Nanobody design against a DUF2493 domain-containing protein

The target was a DUF2493 domain-containing protein from a Dependentiae bacterium.

Target sequence: MDKIIVAGGRDFDDYFMVCLTLERRFAINDEIVSGGAKGADALGERYAHEQATNFRRFPADWDRYGKGAGWRRNKEMAEYADVLIAFWDGKSTGTRSMIHLALKHGLEVHVYRYGPKT

Starting nanobody, numbered sequentially along the chain: QVQLVESGGGLVQAGDSLRLSCAASGRTDSIDSLGWFRQAPGKERERVASINVDDGSTDYADSVKGRFTISRDNAKRTLYLQMNTLKPEDTAVYYCAALARRARLYWGQGTQVTVSS

A model of the two together, with the target as the first chain:
């Protein structure tokens, strides 16, 4: 059983790519891990819901940590999970930070680059 | 329950155009999105273009923007990929794919496109 973070840009809306990447990696009894943000996070949760599978959400504690809450939540996810699947536009600093944290904590990391929508 | 059959591949010269077709049959009412993927030898399969069934929105890989156009004919249950200004680096097996409800993916058998200089 692996714990798989799905993360990435808040503007990422390609559910087809989410399903493609998870079909290759997601196994029965695996768990989706989400930061609860819009975009890639929400699509990962949608996948878990449609597959009737386990998921766990790590909400940011804005009351306690203020503007650092997102980074701390991402660090908690990296400490908990085994795999990161990230959808990154090559520019988002939040997604870059999640990738860095995952690599630092020894996660299996898959990064899928996407371009701007027209 | 969904079957996809590609056609229209072949050998062409750089700069030529080619149109791929994908006939869909079976329980096609469950399809949320359709797409074209390609795979060159020794490379991973990559998305070329996709279209959302409900709102018709499209998405393209950067490498094909402005040259390729995805479209569909609902009455014929057919997906198309118009490929203009073909380059040798477009050489690959092209696959039609359908994303159905419950995140199910269906694939065609593929059609070879070879672009010579």

All structures and binding outcomes here came from computation, and none was measured.

The first step swapped the binder's glycine 35 to methionine and alanine 97 to phenylalanine, and predicted affinity fell sharply. Gly35 in CDR1 had grazed the target's Phe16, while Ala97 in CDR3 had packed against it. The variant could not be placed reliably, perhaps because the larger side chains crowded that ring. The starting design remained the current lead.

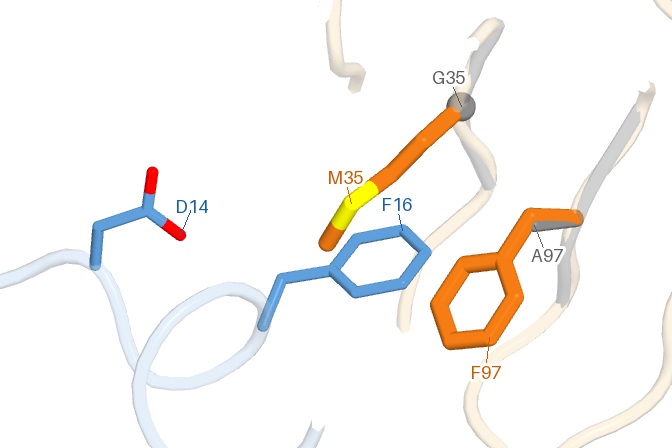
Met35 and Phe97 overlaid on the earlier pose near target Asp14 and Phe16, with old side chains gray, new ones orange and target residues blue. Dashes in these pictures mark polar contacts in a single prediction; the text counts only contacts that most of the models share.

Step 2 changed glycine 35 to threonine and arginine 102 to leucine, and ranked lower than the current lead. Arg102 in CDR3 had only brushed the target's Glu50 and Gln51. With no dependable model of the complex, the loss could not be traced to either swap, and neither was kept.

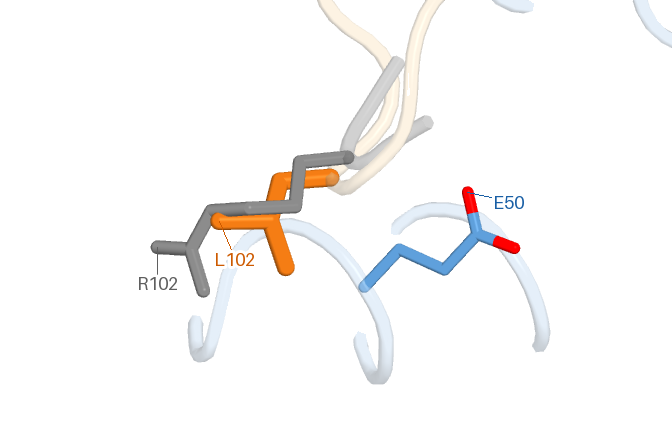
Arginine 102 to leucine beside target Glu50.

Leucine 34 to glutamine came next, with alanine 97 to tryptophan, and computed binding went down steeply. Both original residues had touched the target's Phe16, Leu34 in CDR1 only faintly. No clear binding pose emerged. Tryptophan may have been too bulky, or glutamine too polar for a position that usually faces the nanobody's core.

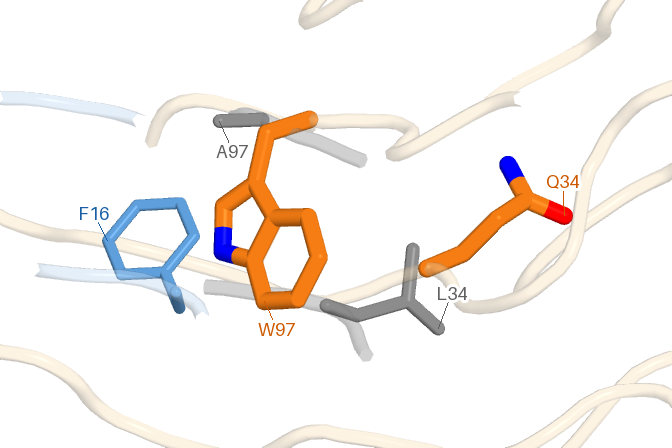
Leucine 34 to glutamine and alanine 97 to tryptophan near target Phe16.

In step 4, aspartate 59 to glycine and leucine 105 to histidine were predicted to destabilize the complex severely. Asp59 in CDR2 had formed a salt bridge with the target's Lys117, and Leu105 in CDR3 had rested against target Phe16, Leu20 and Glu23. The pose became uncertain, plausibly because a charge pair was removed while a polar ring entered a largely hydrophobic patch.

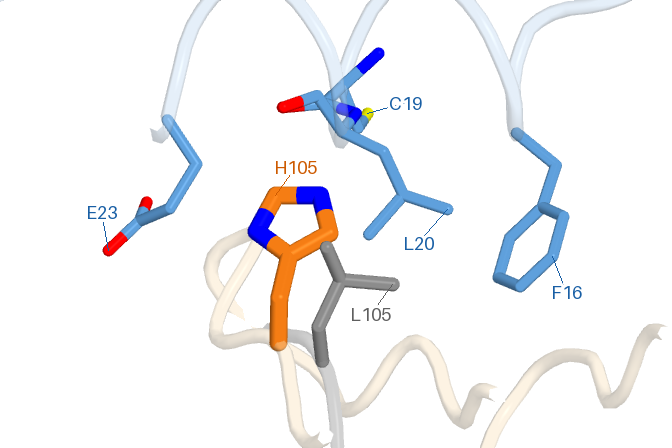
Leucine 105 to histidine among target Phe16, Cys19, Leu20 and Glu23.

Serine 50 to tyrosine, paired with leucine 99 to isoleucine, ranked far lower. Ser50 in CDR2 had lain against the target's Phe16, and Leu99 in CDR3 against target Tyr15, Phe16 and Cys19. Tyrosine adds bulk and isoleucine branches closer to the backbone, so either might have spoiled the fit, but no reliable pose was available to show it.

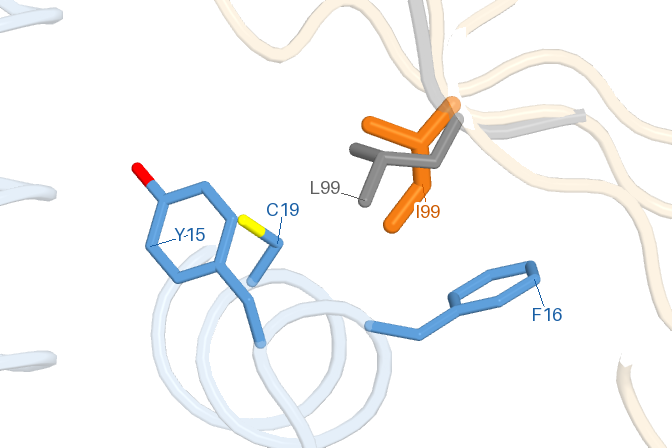
Leucine 99 to isoleucine, overlaid on the earlier pose by target Tyr15, Phe16 and Cys19.

Step 6 combined asparagine 52 to arginine with arginine 102 to leucine, and was expected to enhance affinity greatly. Position 52 in CDR2 had no consistent target contact before or after. Leu102 and neighbouring Ala103 gained backbone hydrogen bonds to the target's Gln51, and the binder's Leu105 reached target Cys19. CDR3 may have settled more closely against the target, though neither swap could be credited alone. Both were carried forward in the new lead.

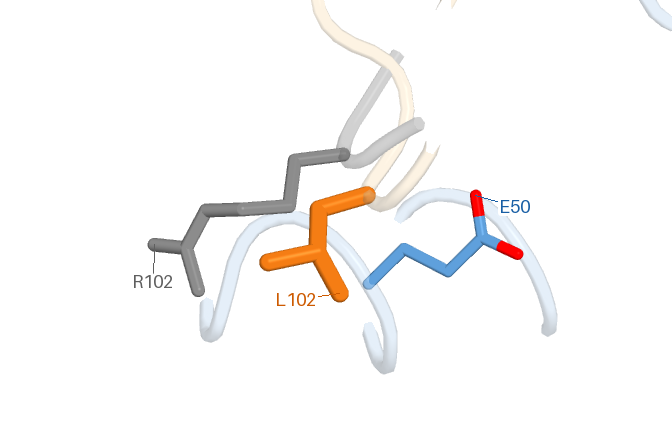
Arginine 102 to leucine next to target Glu50.

With glycine 35 to lysine and leucine 102 to phenylalanine, computed binding dropped far below that of the current lead. Gly35 had skimmed the target's Phe16, and Leu102 had made its backbone bond to target Gln51. The variant had no trustworthy pose. A long, charged side chain beside the target's ring was one possible cause.

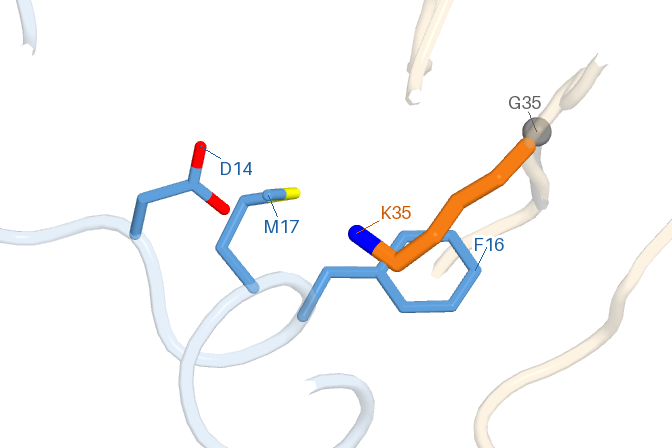
Glycine 35 to lysine, overlaid on the earlier pose near target Asp14, Phe16 and Met17.

Step 8 swapped serine 33 to aspartate and ranked higher. This CDR1 position packed against the target's Phe16 with either side chain, while the binder's Ala97 lost its packing there. These contacts did not explain the gain. Asp33 joined the current lead.

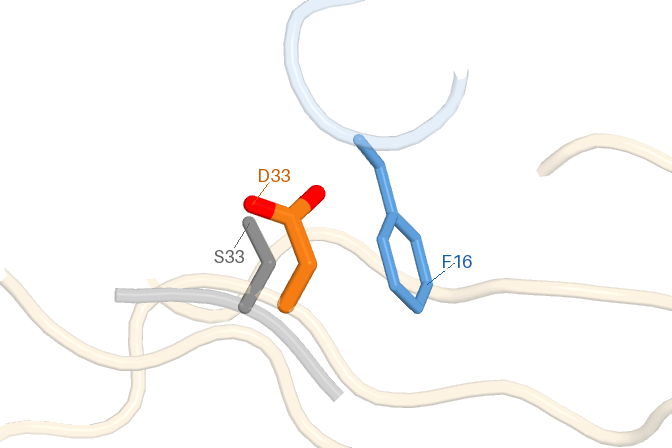
Serine 33 to aspartate beside target Phe16.

Arginine 101 to asparagine was expected to reduce affinity and was not kept. Neither residue at this CDR3 position contacted the target consistently, so any effect was presumably indirect, through loop shape or overall charge.

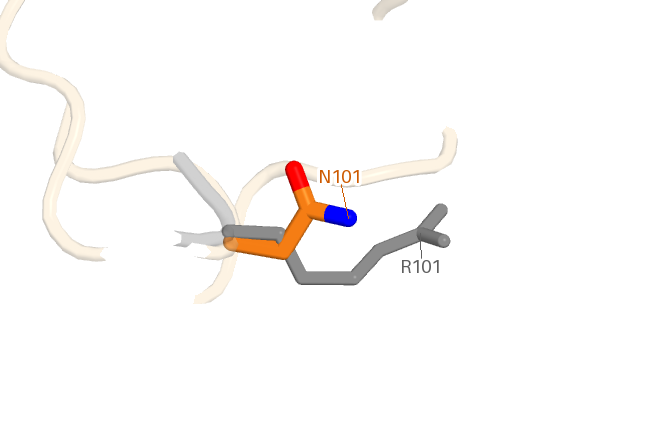
Arginine 101 to asparagine, with no target residue close enough to be drawn.

Step 10, arginine 52 to phenylalanine, was predicted to destabilize the complex strongly. In the current lead, Arg52 now formed a salt bridge with the target's Asp13 and a hydrogen bond to its backbone. A phenyl ring can do neither, and the pose became unreliable. This single swap suggested that the arginine had become an important anchor.

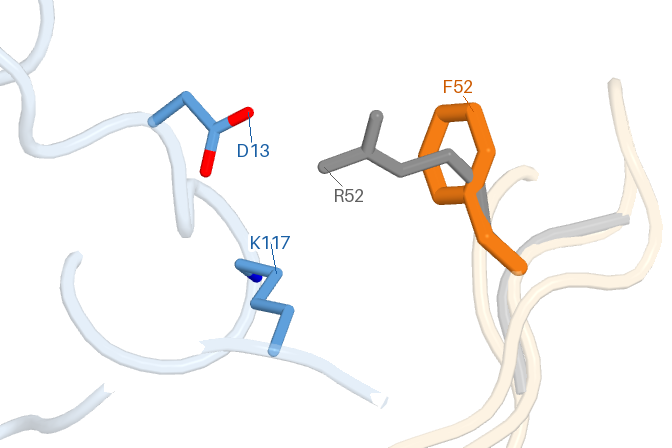
Arginine 52 to phenylalanine, overlaid on the earlier pose near target Asp13 and Lys117.

Swapping serine 50 to isoleucine sent computed binding down sharply. Ile50 still packed against the target's Phe16, and the binder's Ala97 regained contact with that ring. However, binder Asp59 came close to the like-charged target Asp13, and framework Trp107 lost a hydrogen bond that the current lead made to target Glu23. The extra bulk probably shifted the binder into a poorer fit.

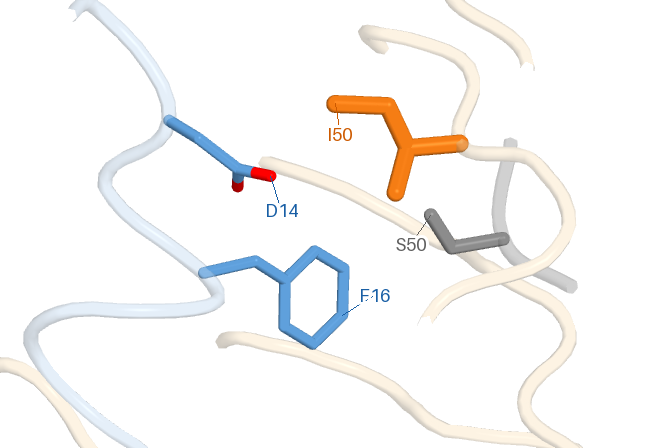
Serine 50 to isoleucine near target Asp14 and Phe16.

In step 12, arginine 52 to methionine and leucine 99 to alanine ranked much lower. Methionine lacks the charge that had paired with the target's Asp13, and alanine is probably too short to cover target Tyr15, Phe16 and Cys19. Either loss could account for the absence of a convincing pose.

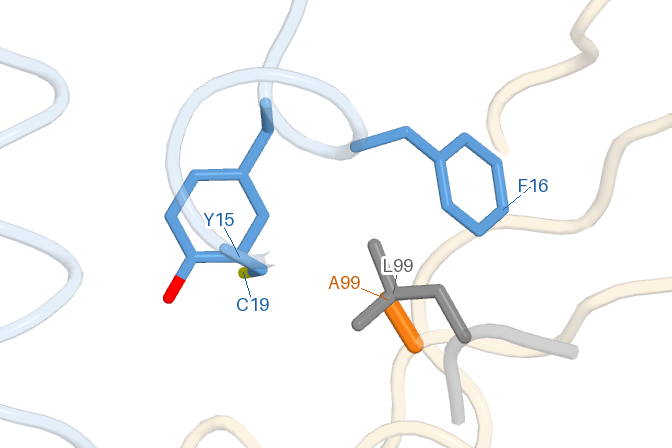
Leucine 99 to alanine facing target Tyr15, Phe16 and Cys19.

Aspartate 59 to methionine, together with leucine 99 to phenylalanine, was expected to reduce affinity greatly. By then Asp59 merely sat near the target's like-charged Asp14, so removing its charge might have seemed helpful. Yet the complex could not be modelled with confidence, possibly because a rigid ring fitted poorly where Leu99 had nestled.

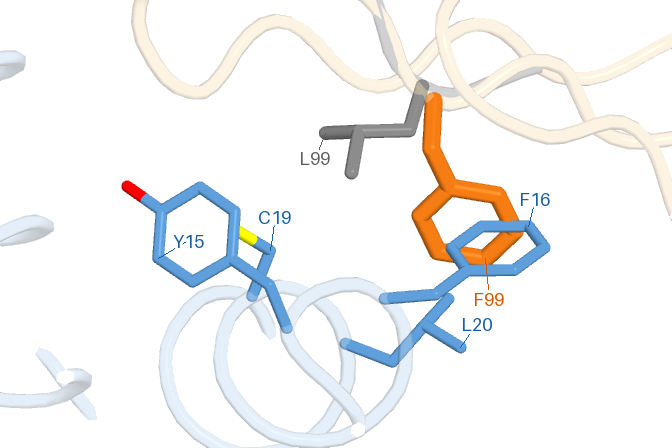
Leucine 99 to phenylalanine, overlaid on the earlier pose among target Tyr15, Phe16, Cys19 and Leu20.

Step 14 changed glycine 35 to glutamate, and computed binding fell steeply. The light touch on the target's Phe16 gave way to an undetermined pose. Hydrophobic, polar, positive and negative replacements had now all accompanied losses here, which suggested a lack of room, although only glutamate was tested alone.

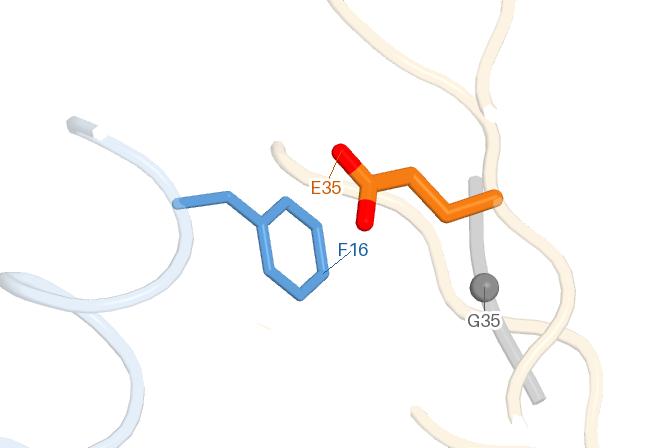
Glycine 35 to glutamate beside target Phe16.

Aspartate 32 to glutamine and aspartate 54 to serine were together predicted to stabilize the complex. Asp32 in CDR1 had scarcely reached the target's Arg46, whereas the longer Gln32 hydrogen-bonded to it. Position 54 in CDR2 had no lasting contact either way. The new bond was a plausible contributor, but so was shedding negative charge against a site rich in acidic residues. Both swaps entered the current lead.

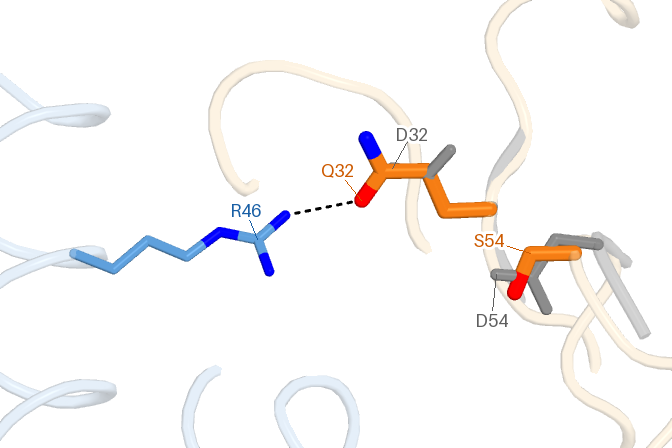
Aspartate 32 to glutamine and aspartate 54 to serine, shown with target Arg46.

Step 16 swapped serine 50 to leucine and leucine 105 to isoleucine, and ranked far lower. Leu50 still met the target's Phe16, and Ile105 kept target Phe16, Cys19 and Leu20 but lost Glu23. In the binder's framework, Arg47 lost its salt bridge to target Asp14, and Trp107 its hydrogen bond to Glu23. Altered packing at the centre seemed to cost polar contacts around it.

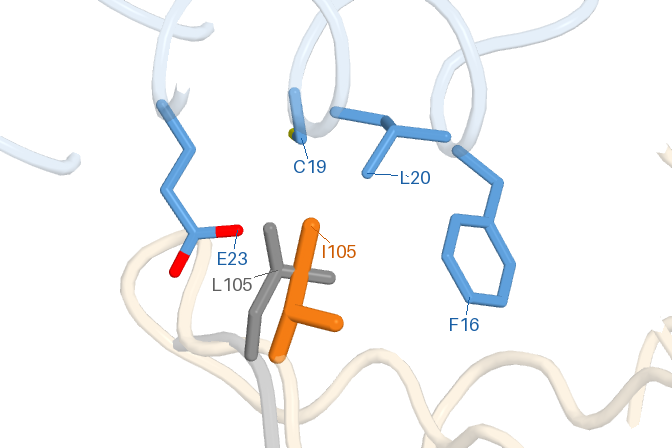
Leucine 105 to isoleucine among target Phe16, Cys19, Leu20 and Glu23.

Leucine 99 to isoleucine, with leucine 102 back to arginine, brought a large fall in predicted affinity. Ile99 kept leucine's partners, but Arg102 gave up the backbone bond to the target's Gln51. Binder Asp33 gained a salt bridge to target Arg46, while binder Arg52 drew near that same positive charge and lost its bond to the target's Asp13 backbone. The binder's Gln32 also lost its hydrogen bond, and its Phe37 came away from target Leu20. The new salt bridge apparently could not offset this rearrangement.

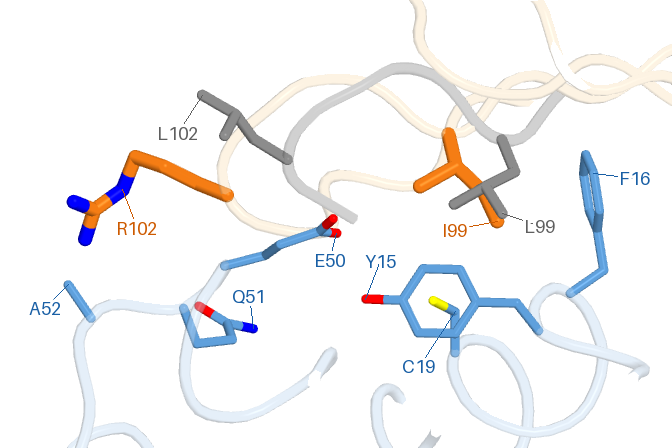
Leucine 99 to isoleucine and leucine 102 to arginine, with target Tyr15, Phe16, Cys19, Glu50, Gln51 and Ala52.

In step 18, glutamine 32 to phenylalanine and leucine 102 to histidine ranked well below the current lead. His102 retained the backbone bond to the target's Gln51, but Phe32 only grazed target Arg46, where glutamine had hydrogen-bonded. That lost bond may have mattered, though histidine could have shared the blame.

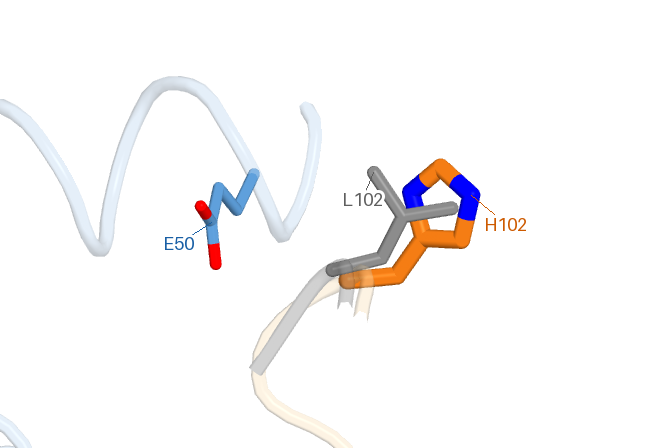
Leucine 102 to histidine near target Glu50.

The best design overall was the lead from step 15, carrying Gln32, Asp33, Arg52, Ser54 and Leu102. It ranked far higher than the start, and its interface was predicted with confidence.

Final sequence: QVQLVESGGGLVQAGDSLRLSCAASGRTDSIQDLGWFRQAPGKERERVASIRVSDGSTDYADSVKGRFTISRDNAKRTLYLQMNTLKPEDTAVYYCAALARLARLYWGQGTQVTVSS

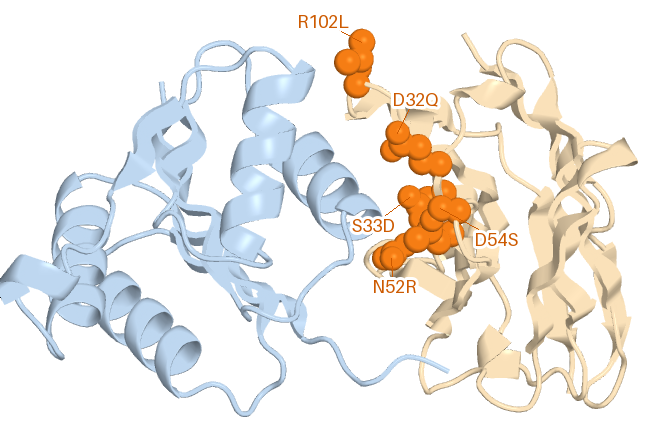
The whole final complex, with the target pale blue, the binder pale orange and side chains that differ from the start as orange spheres.

The predictions favored a close hydrophobic fit around the target's Phe16 and its helical neighbours Tyr15, Cys19 and Leu20. The binder supplied this with leucines at 99 and 105 and the framework aromatics Phe37 and Trp107. Small residues were preferred at binder positions 35, 50 and 97, and aspartate outranked serine at 33 for reasons that remained unclear.

Around that centre, the models favored binder arginines at 47 and 52 for target Asp14 and Asp13, glutamine at 32 for target Arg46, and a hydrogen bond from Trp107 to target Glu23. They also favored leucine at 102 and arginine at 101, in a CDR3 whose backbone bonded to target Glu50 and Gln51. The changes to avoid, by these predictions, were added bulk beside the target's Phe16, loss of the binder's positive charge at 52, and replacement of its leucines at 99 and 105, although those leucines were only ever changed alongside another swap.